The target is an RNA-binding protein from Clostridia.

Target sequence: MLQRGAVIRSLAGRDKGRLLAVMRAEGRTVTVCDGSERPLNRPKSKNIRHVEPAGVSLPESELAVDRALKRALRRIDAELNGNT

Starting antibody Fv, numbered sequentially along each chain: VH: QVQLQESGPGLVKPSETLSLTCTVSGGSSKFTIFRWGWIRQPPGKGLEWIGSINRAGKTKYNPSLKSRVTISVDTSKNQFSLKMNSMTAADTAVYYCARLRLVLSDSPSGSLSFYSEYWGQGTLVTVSS VL: QSALTQPPSVSGAPGQRVAISCTGSSANSLADNTVHWYQQLPRTAPKLLIYGNNKRPSGVPDRFSGSQSGTSASLVITGLQPEDEADYFCQSYDDSVGTSVFGTGTKVTVL

A model of the two together, with the target as the first chain:
């Protein structure tokens, strides 16, 4: 089961292909943020079938503010998907 | 269970180019959350990292080999490849491909790391005239 | 690029405890770096044993444990079994330049 801090990739919808962090999990739903399109004060609910776990978790310090979360996810995305 | 399989010639002449391909099969092998790497091991010796590539084609290379190494990826074929120019006897080794998984440090610095989660069986490449 | 230093060999009788050190150099310090460990049985490919300093993937017995402190990391095998006779390699990753470095390797002999 995905837990708070887990990094996922969205498989569907507006966020398709983007990395986000799980803020909480409840049943088959995860609440996610990315610090930009999905800021901490406006999280998005997604069905677990529409996310792909990245197999990495963020510590609480990286989940504390939008800027930190955004930077952490950009670092991970650059390693996994970046062309620069 | 994901499987990786190296393929290519087992014999290369001095000064020629090695070309190897790794085919990824099985499991939920999505290229979107991994890097893909090449490692070699001369007979009876240790492991040497060659380089890695992500699904977008961004490479990272061992600085001592960078001038003669090219790694490429073809996600439509579930393959990634290694080319190494100007082969010499010192390049005789077992060549492995691997799936690399990202992990973050538990420390507040949050430094990134990659480890070789799954390895191919390896293929011996001999450089001989 | 400098390899991480490991002892060339260690040995123990069945049931005993062995430890394998992995140390960096001044140019390749392990401080704040995560260490991973691989087991290579004779004539086989390496297999992941420990990742993230101390995490065991599914299927790795709990007699294998890892730790990292300062500039050094350690792999410990307790309850040594004949099937543990293999080569063991540590590995680090330099996040600043995106390169991996393996240790020199340690042969474990079960007496």

All structures and binding outcomes here were computed, not measured.

## Round 1: H:F34 and H:L102

The run began with H:F34→H/H:L102→T (H: and L: mark the binder's heavy and light chains; target residues have no prefix). H:F34 in CDR-H1 grazed L80, while H:L102 in CDR-H3 sat against V56, I76 and L80. Where these substitutions were made, predicted affinity slipped.

The histidine lay along P53, A54 and G55. The threonine made backbone hydrogen bonds with G55 and S57 but kept only V56 of the hydrophobic patch, a loss that may have outweighed the gains.

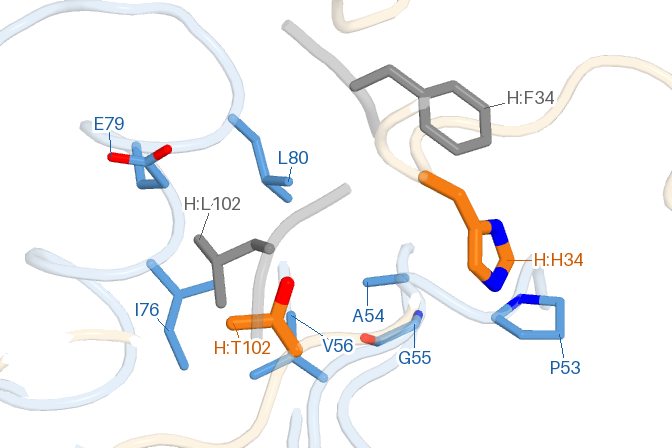
H:L102→T/H:F34→H near A54, V56, I76 and L80, with old side chains gray, new ones orange and target residues blue. These views use one predicted model apiece and draw its polar contacts as dashes; the discussion ignores those that don't recur across predictions.

## Round 2: H:F34 and H:L102

H:F34→P/H:L102→W replaced the same two residues beside that patch. Against the target, this form was predicted to perform far worse than the running best, still the starting design. It could not be placed reliably. Proline may have distorted CDR-H1, or tryptophan may have fitted poorly.

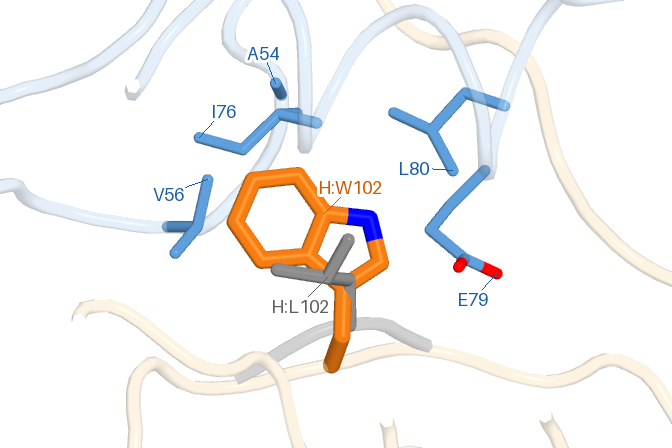
H:L102→W laid onto the earlier pose, near V56, I76 and L80.

## Round 3: H:I33 and H:F34

Consider H:I33→S/H:F34→Y, where the isoleucine had rested on A54 and the phenylalanine had grazed L80. Predicted affinity was raised, and this became the running best.

Serine kept the A54 contact and hydrogen-bonded to the P53 backbone, while tyrosine still only brushed L80. A small polar residue plausibly suited this exposed backbone, though neither substitution was tested alone.

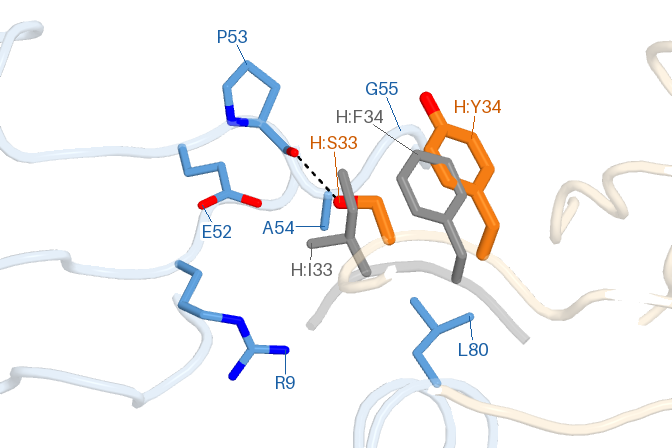
H:I33→S/H:F34→Y beside P53, A54 and L80.

## Round 4: H:N54 and H:S105

Next came H:N54→M/H:S105→Y. H:N54 in CDR-H2 hydrogen-bonded to the E79 backbone and touched L80; H:S105 in CDR-H3 scarcely reached P59. As for binding, the prediction was a far looser complex. No dependable pose emerged, but methionine cannot reproduce the amide's hydrogen bond, which may have contributed.

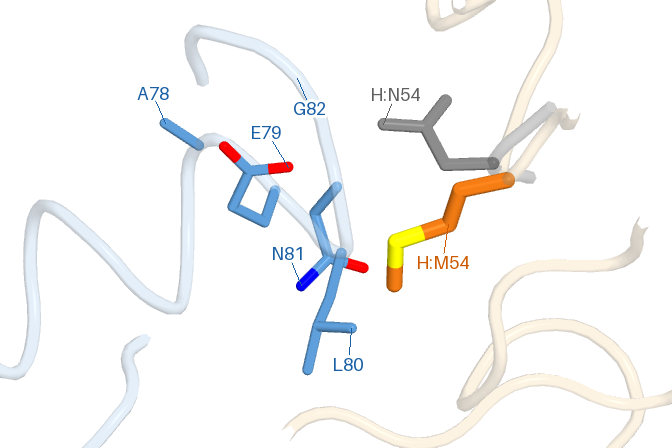
H:N54→M laid onto the earlier pose, near E79, L80 and G82.

## Round 5: H:T32 and H:R101

H:T32→R/H:R101→N changed two hydrogen-bonding residues, the threonine partnered with E52 and the arginine with the G55 backbone. By the prediction, the pair likely favored complex formation, and both were carried forward.

H:R32 formed a salt bridge with E52. H:N101 hardly touched G55, but H:Y34 settled onto A54 and G55, and H:L102 paired its backbone with G55. The smaller asparagine may have let its neighbors approach.

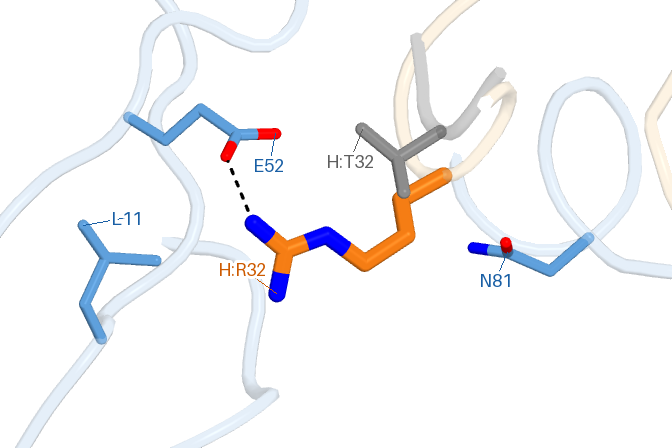
H:T32→R with L11, E52 and N81.

## Round 6: H:S33 and H:L112

In H:S33→I/H:L112→P, the outgoing serine bonded to E52 and touched A54, and the CDR-H3 leucine lay against helix residues R75 and E79. The takeaway was that predicted binding deteriorated sharply. Without a trustworthy pose, a lost hydrogen bond and a proline-strained loop remain guesses.

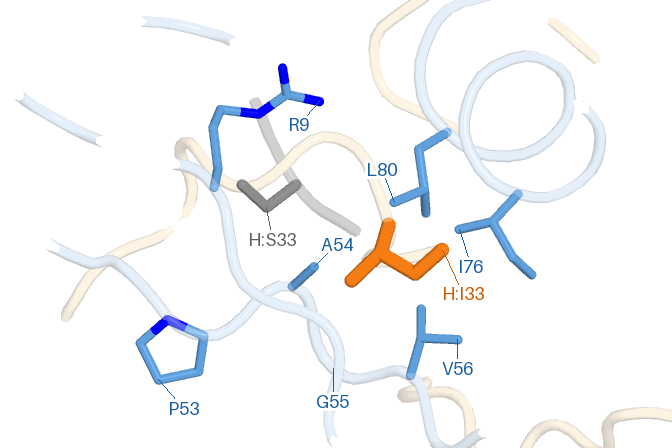
H:S33→I laid onto the earlier pose, near R9, P53 and A54.

## Round 7: H:S28 and H:G110

H:S28→D/H:G110→W altered a serine with no lasting target contact and a CDR-H3 glycine whose backbone bonded to R75. With these substitutions, modelled affinity fell steeply.

The aspartate stayed clear of the target. Tryptophan kept the R75 bond and added packing and a hydrogen bond with E62, but H:R35 lost its salt bridge to E79. A peripheral gain perhaps came at the expense of a central contact.

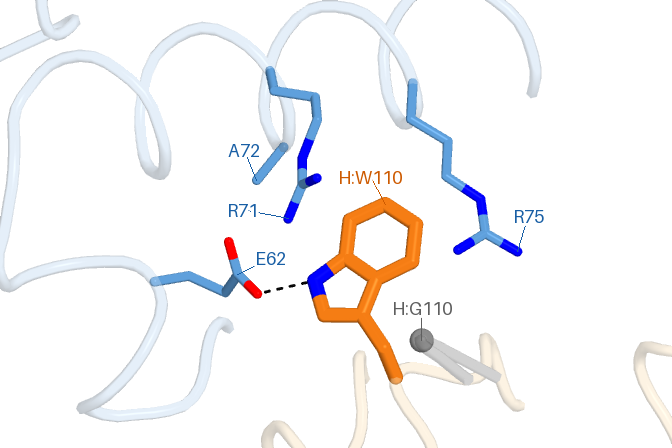
H:G110→W near E62, A72 and R75.

## Round 8: H:L112 and H:E117

H:L112→I/H:E117→D made two conservative changes in CDR-H3, where the leucine leaned on R75 and E79 and the glutamate had no stable target partner. This form performed better in the prediction and became the running best.

Isoleucine held the same two contacts, and aspartate made none. H:N101 closed onto G55, while H:L104 traded P59 and E62 for I76, suggesting a subtle reseating of the loop.

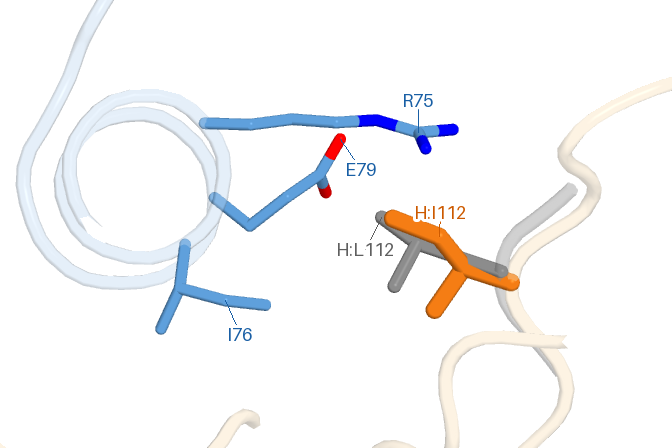
H:L112→I against R75, I76 and E79.

## Round 9: H:K58 and L:Y51

Take H:K58→R/L:Y51→N. The CDR-H2 lysine skimmed G82, N83 and T84, and the framework tyrosine skimmed M1 and Q3. Computed affinity was neither appreciably raised nor lowered, so neither substitution was kept.

Arginine touched N83 and formed a salt bridge with E79; asparagine had no steady contact. Since H:R35 and H:K60 already paired with E79, another cation may have had little to add.

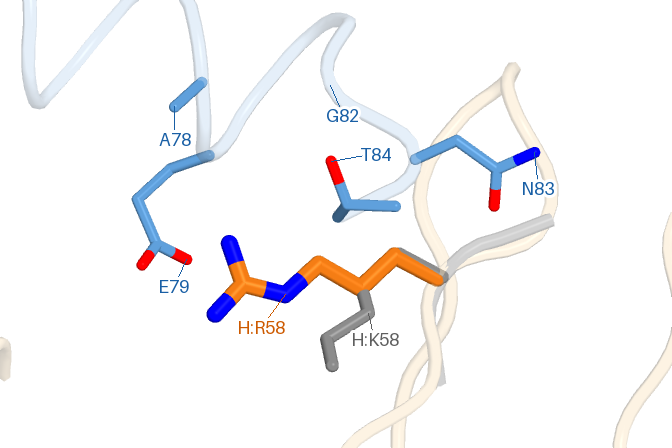
H:K58→R near E79, N83 and T84.

## Round 10: H:G57 and H:S111

H:G57→V/H:S111→L enlarged a CDR-H2 glycine that made no steady target contact and a serine that brushed R75. As for the outcome, the variant was predicted to bind far more loosely.

Neither new residue engaged the target, yet the pose shifted, and hydrogen bonds from H:R32 to R9, H:Y34 to A54 and H:R35 to E79 disappeared. The effect was probably indirect, through loop shape.

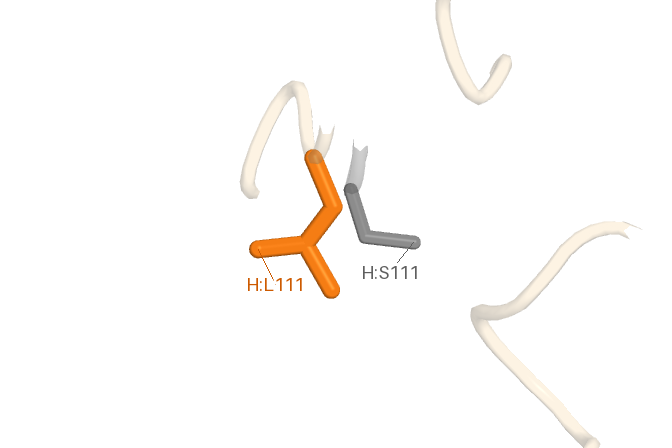
H:S111→L, with no target residue near enough to draw.

## Round 11: H:G57 and H:I112

H:G57→L/H:I112→G changed the same noncontacting glycine and the isoleucine covering R75 and E79. On the modelled evidence, the pair likely disfavored complex formation strongly. No reliable placement was found. Stripping the side chain from H:112 would remove helix packing, and CDR-H2 may have needed glycine's backbone freedom.

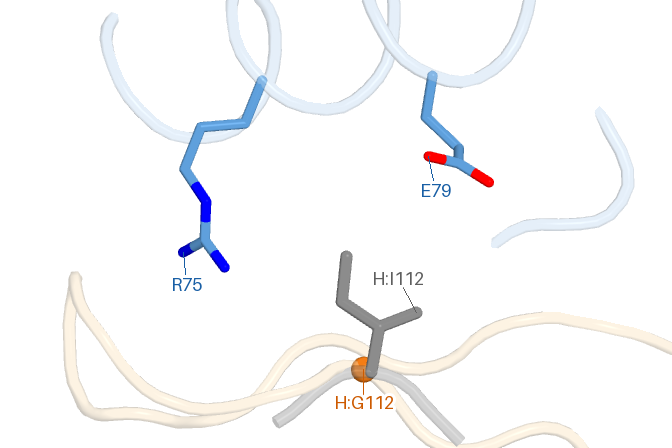
H:I112→G beside R75 and E79.

## Round 12: H:R35 and H:I112

H:R35→I/H:I112→Y replaced two partners of E79: the arginine bound its carboxylate and backbone, and the isoleucine lay across it and R75. The upshot was much poorer predicted binding.

H:I35 touched L80 instead, and tyrosine retained E79 but not R75. Losing both a charge pair and a hydrogen bond was probably costly, though the tyrosine may share the blame.

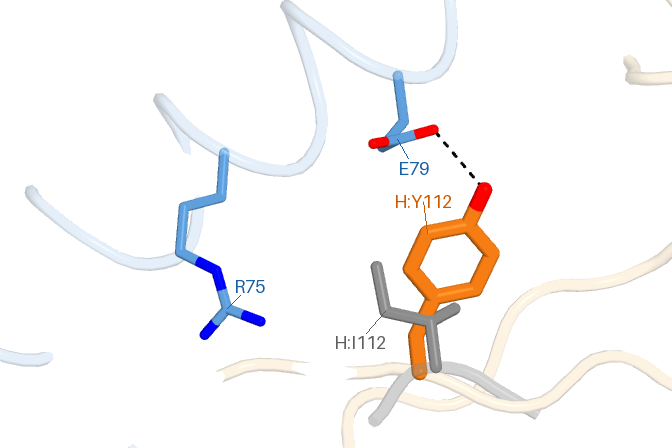
H:I112→Y beside R75 and E79.

## Round 13: H:N54 and H:S105

Before H:N54→E/H:S105→W, the asparagine bonded to the E79 and G82 backbones and touched L80, while the serine grazed P59. Where the pair was introduced, expected affinity dropped heavily.

The pose was too uncertain to read. Glutamate would seem ill suited here, since it cannot donate hydrogen bonds to carbonyls and brings negative charge near E79.

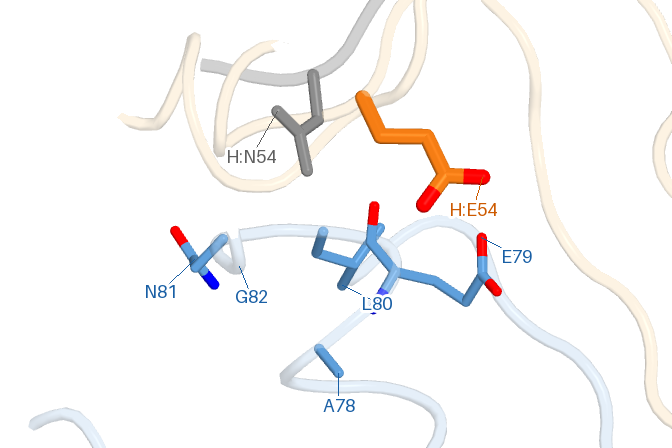
H:N54→E laid onto the earlier pose, near E79, L80 and G82.

## Round 14: H:R55 and H:I112

H:R55→F/H:I112→V exchanged a CDR-H2 arginine resting on N81 and shortened the residue over R75 and E79. Against the target, this form was computed to fare far worse than the running best.

Phenylalanine contacted L80 and N81, but valine scarcely reached R75 or E79. Thinner helix packing or the lost positive charge could have been responsible.

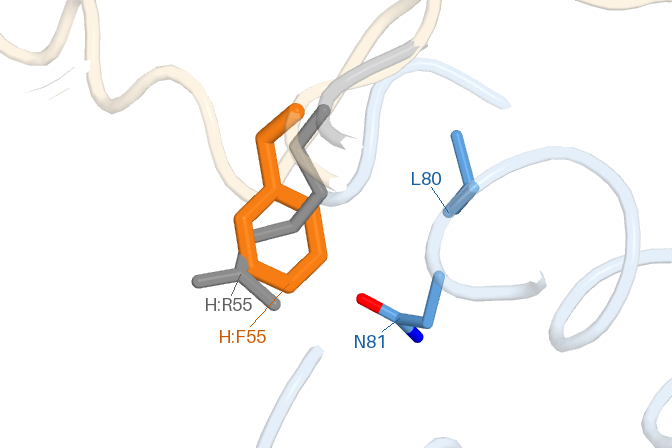
H:R55→F against L80 and N81.

## Round 15: H:S33 and H:R55

Consider H:S33→I/H:R55→Q, at residues touching A54 and N81 respectively. Relative to the running best, predicted affinity was greatly lowered.

Isoleucine spread across R9, E52 and A54, and glutamine hydrogen-bonded to N81. However, the backbone bonds from H:Y34 to A54, H:A56 to N83 and H:L104 to S57 were lost. Bulk at H:33 may have held the loops off the target.

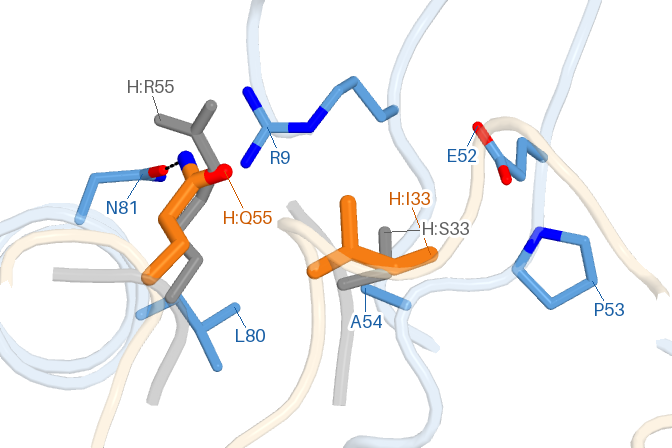
H:S33→I/H:R55→Q near R9, E52, A54 and N81.

## Round 16: H:S33 and H:I112

H:S33→I/H:I112→Y enlarged the serine on A54 and the isoleucine on R75 and E79. For this pair, the modelled binding was far looser.

H:I33 reached R9, E52, A54 and L80, while tyrosine made only glancing contact with the helix. The H:Y34 and H:A56 backbone bonds vanished again, consistent with isoleucine acting as a wedge.

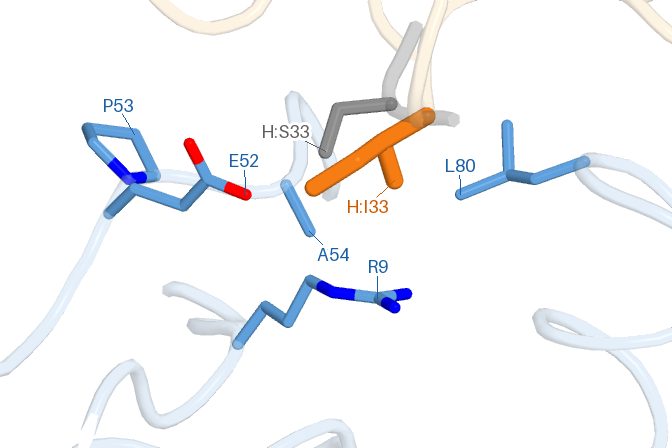
H:S33→I among R9, E52, A54 and L80.

## Round 17: H:Y34 and H:L102

H:Y34→D/H:L102→I altered two backbone-pairing residues. The tyrosine bonded to A54 and covered A54 and G55; the leucine bonded to G55 and S57 and touched V56 and E79. The prediction was that this likely disfavored complex formation, by a wide margin.

Aspartate lost steady contact altogether. Isoleucine kept everything but E79, and H:R35 lost its bond to that residue's backbone. The missing aromatic ring seems the likelier cause, although it was not isolated.

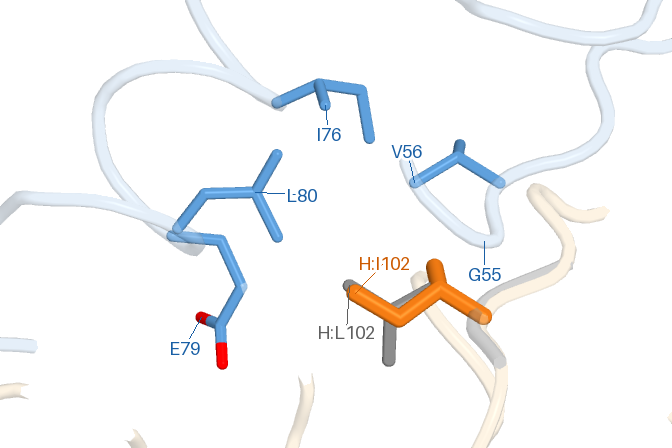
H:L102→I near G55, V56 and E79.

## Round 18: H:G57 and H:L102

H:G57→T/H:L102→W changed the noncontacting glycine and the leucine paired with G55 and S57. The takeaway: predicted binding deteriorated badly.

Threonine made no steady contact. Tryptophan lay on V56, I76 and E79, but its backbone bonds were gone and the pose shifted. The ring may have been too large to allow pairing, or threonine may have reshaped CDR-H2.

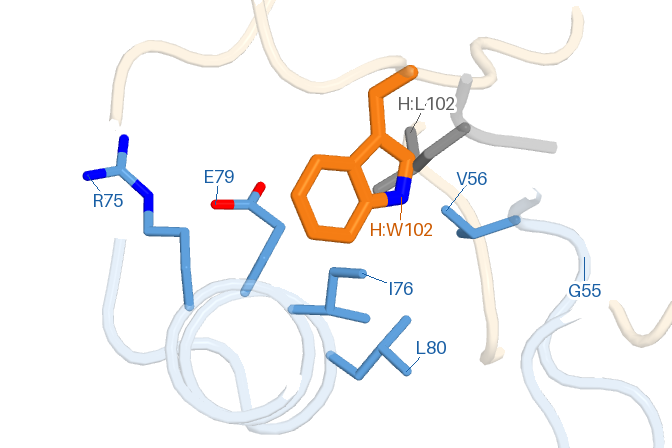
H:L102→W near V56, I76 and E79.

## What the predictions favor

The best design came from round 8 and was predicted to bind far better than the start, with a confidently modelled interface. It carried H:T32→R/H:I33→S/H:F34→Y/H:R101→N/H:L112→I/H:E117→D.

Final sequence: VH: QVQLQESGPGLVKPSETLSLTCTVSGGSSKFRSYRWGWIRQPPGKGLEWIGSINRAGKTKYNPSLKSRVTISVDTSKNQFSLKMNSMTAADTAVYYCARLNLVLSDSPSGSISFYSDYWGQGTLVTVSS VL: QSALTQPPSVSGAPGQRVAISCTGSSANSLADNTVHWYQQLPRTAPKLLIYGNNKRPSGVPDRFSGSQSGTSASLVITGLQPEDEADYFCQSYDDSVGTSVFGTGTKVTVL

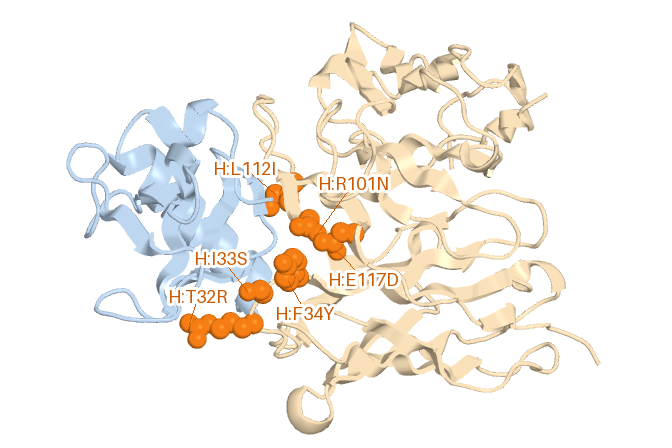
The final complex, with the target pale blue, the binder pale orange and side chains that differ from the start as orange spheres.

Substitutions always came in pairs, so single-position preferences are inferences. Along target residues A54 to S57, the predictions favor backbone pairing through H:Y34, H:L102 and H:L104. That goes with a small polar residue at H:33, tyrosine at H:34, asparagine at H:101, and leucines at H:102 and H:104 to cover V56, L58 and I76. Arginine suits H:32, though it ended against R9 rather than E52.

Along the target's last helix and tail, they favor positive charges at H:35 and H:60 for E79, a hydrogen-bonding amide at H:54, isoleucine at H:112, and backbone bonds from H:A56 to N83 and H:G110 to R75.

They argue against replacing H:G57 or H:R55, adding bulk at H:33 or H:102, putting acids at H:34 or H:54, and resizing H:112. New side-chain contacts repeatedly failed to make up for lost backbone hydrogen bonds.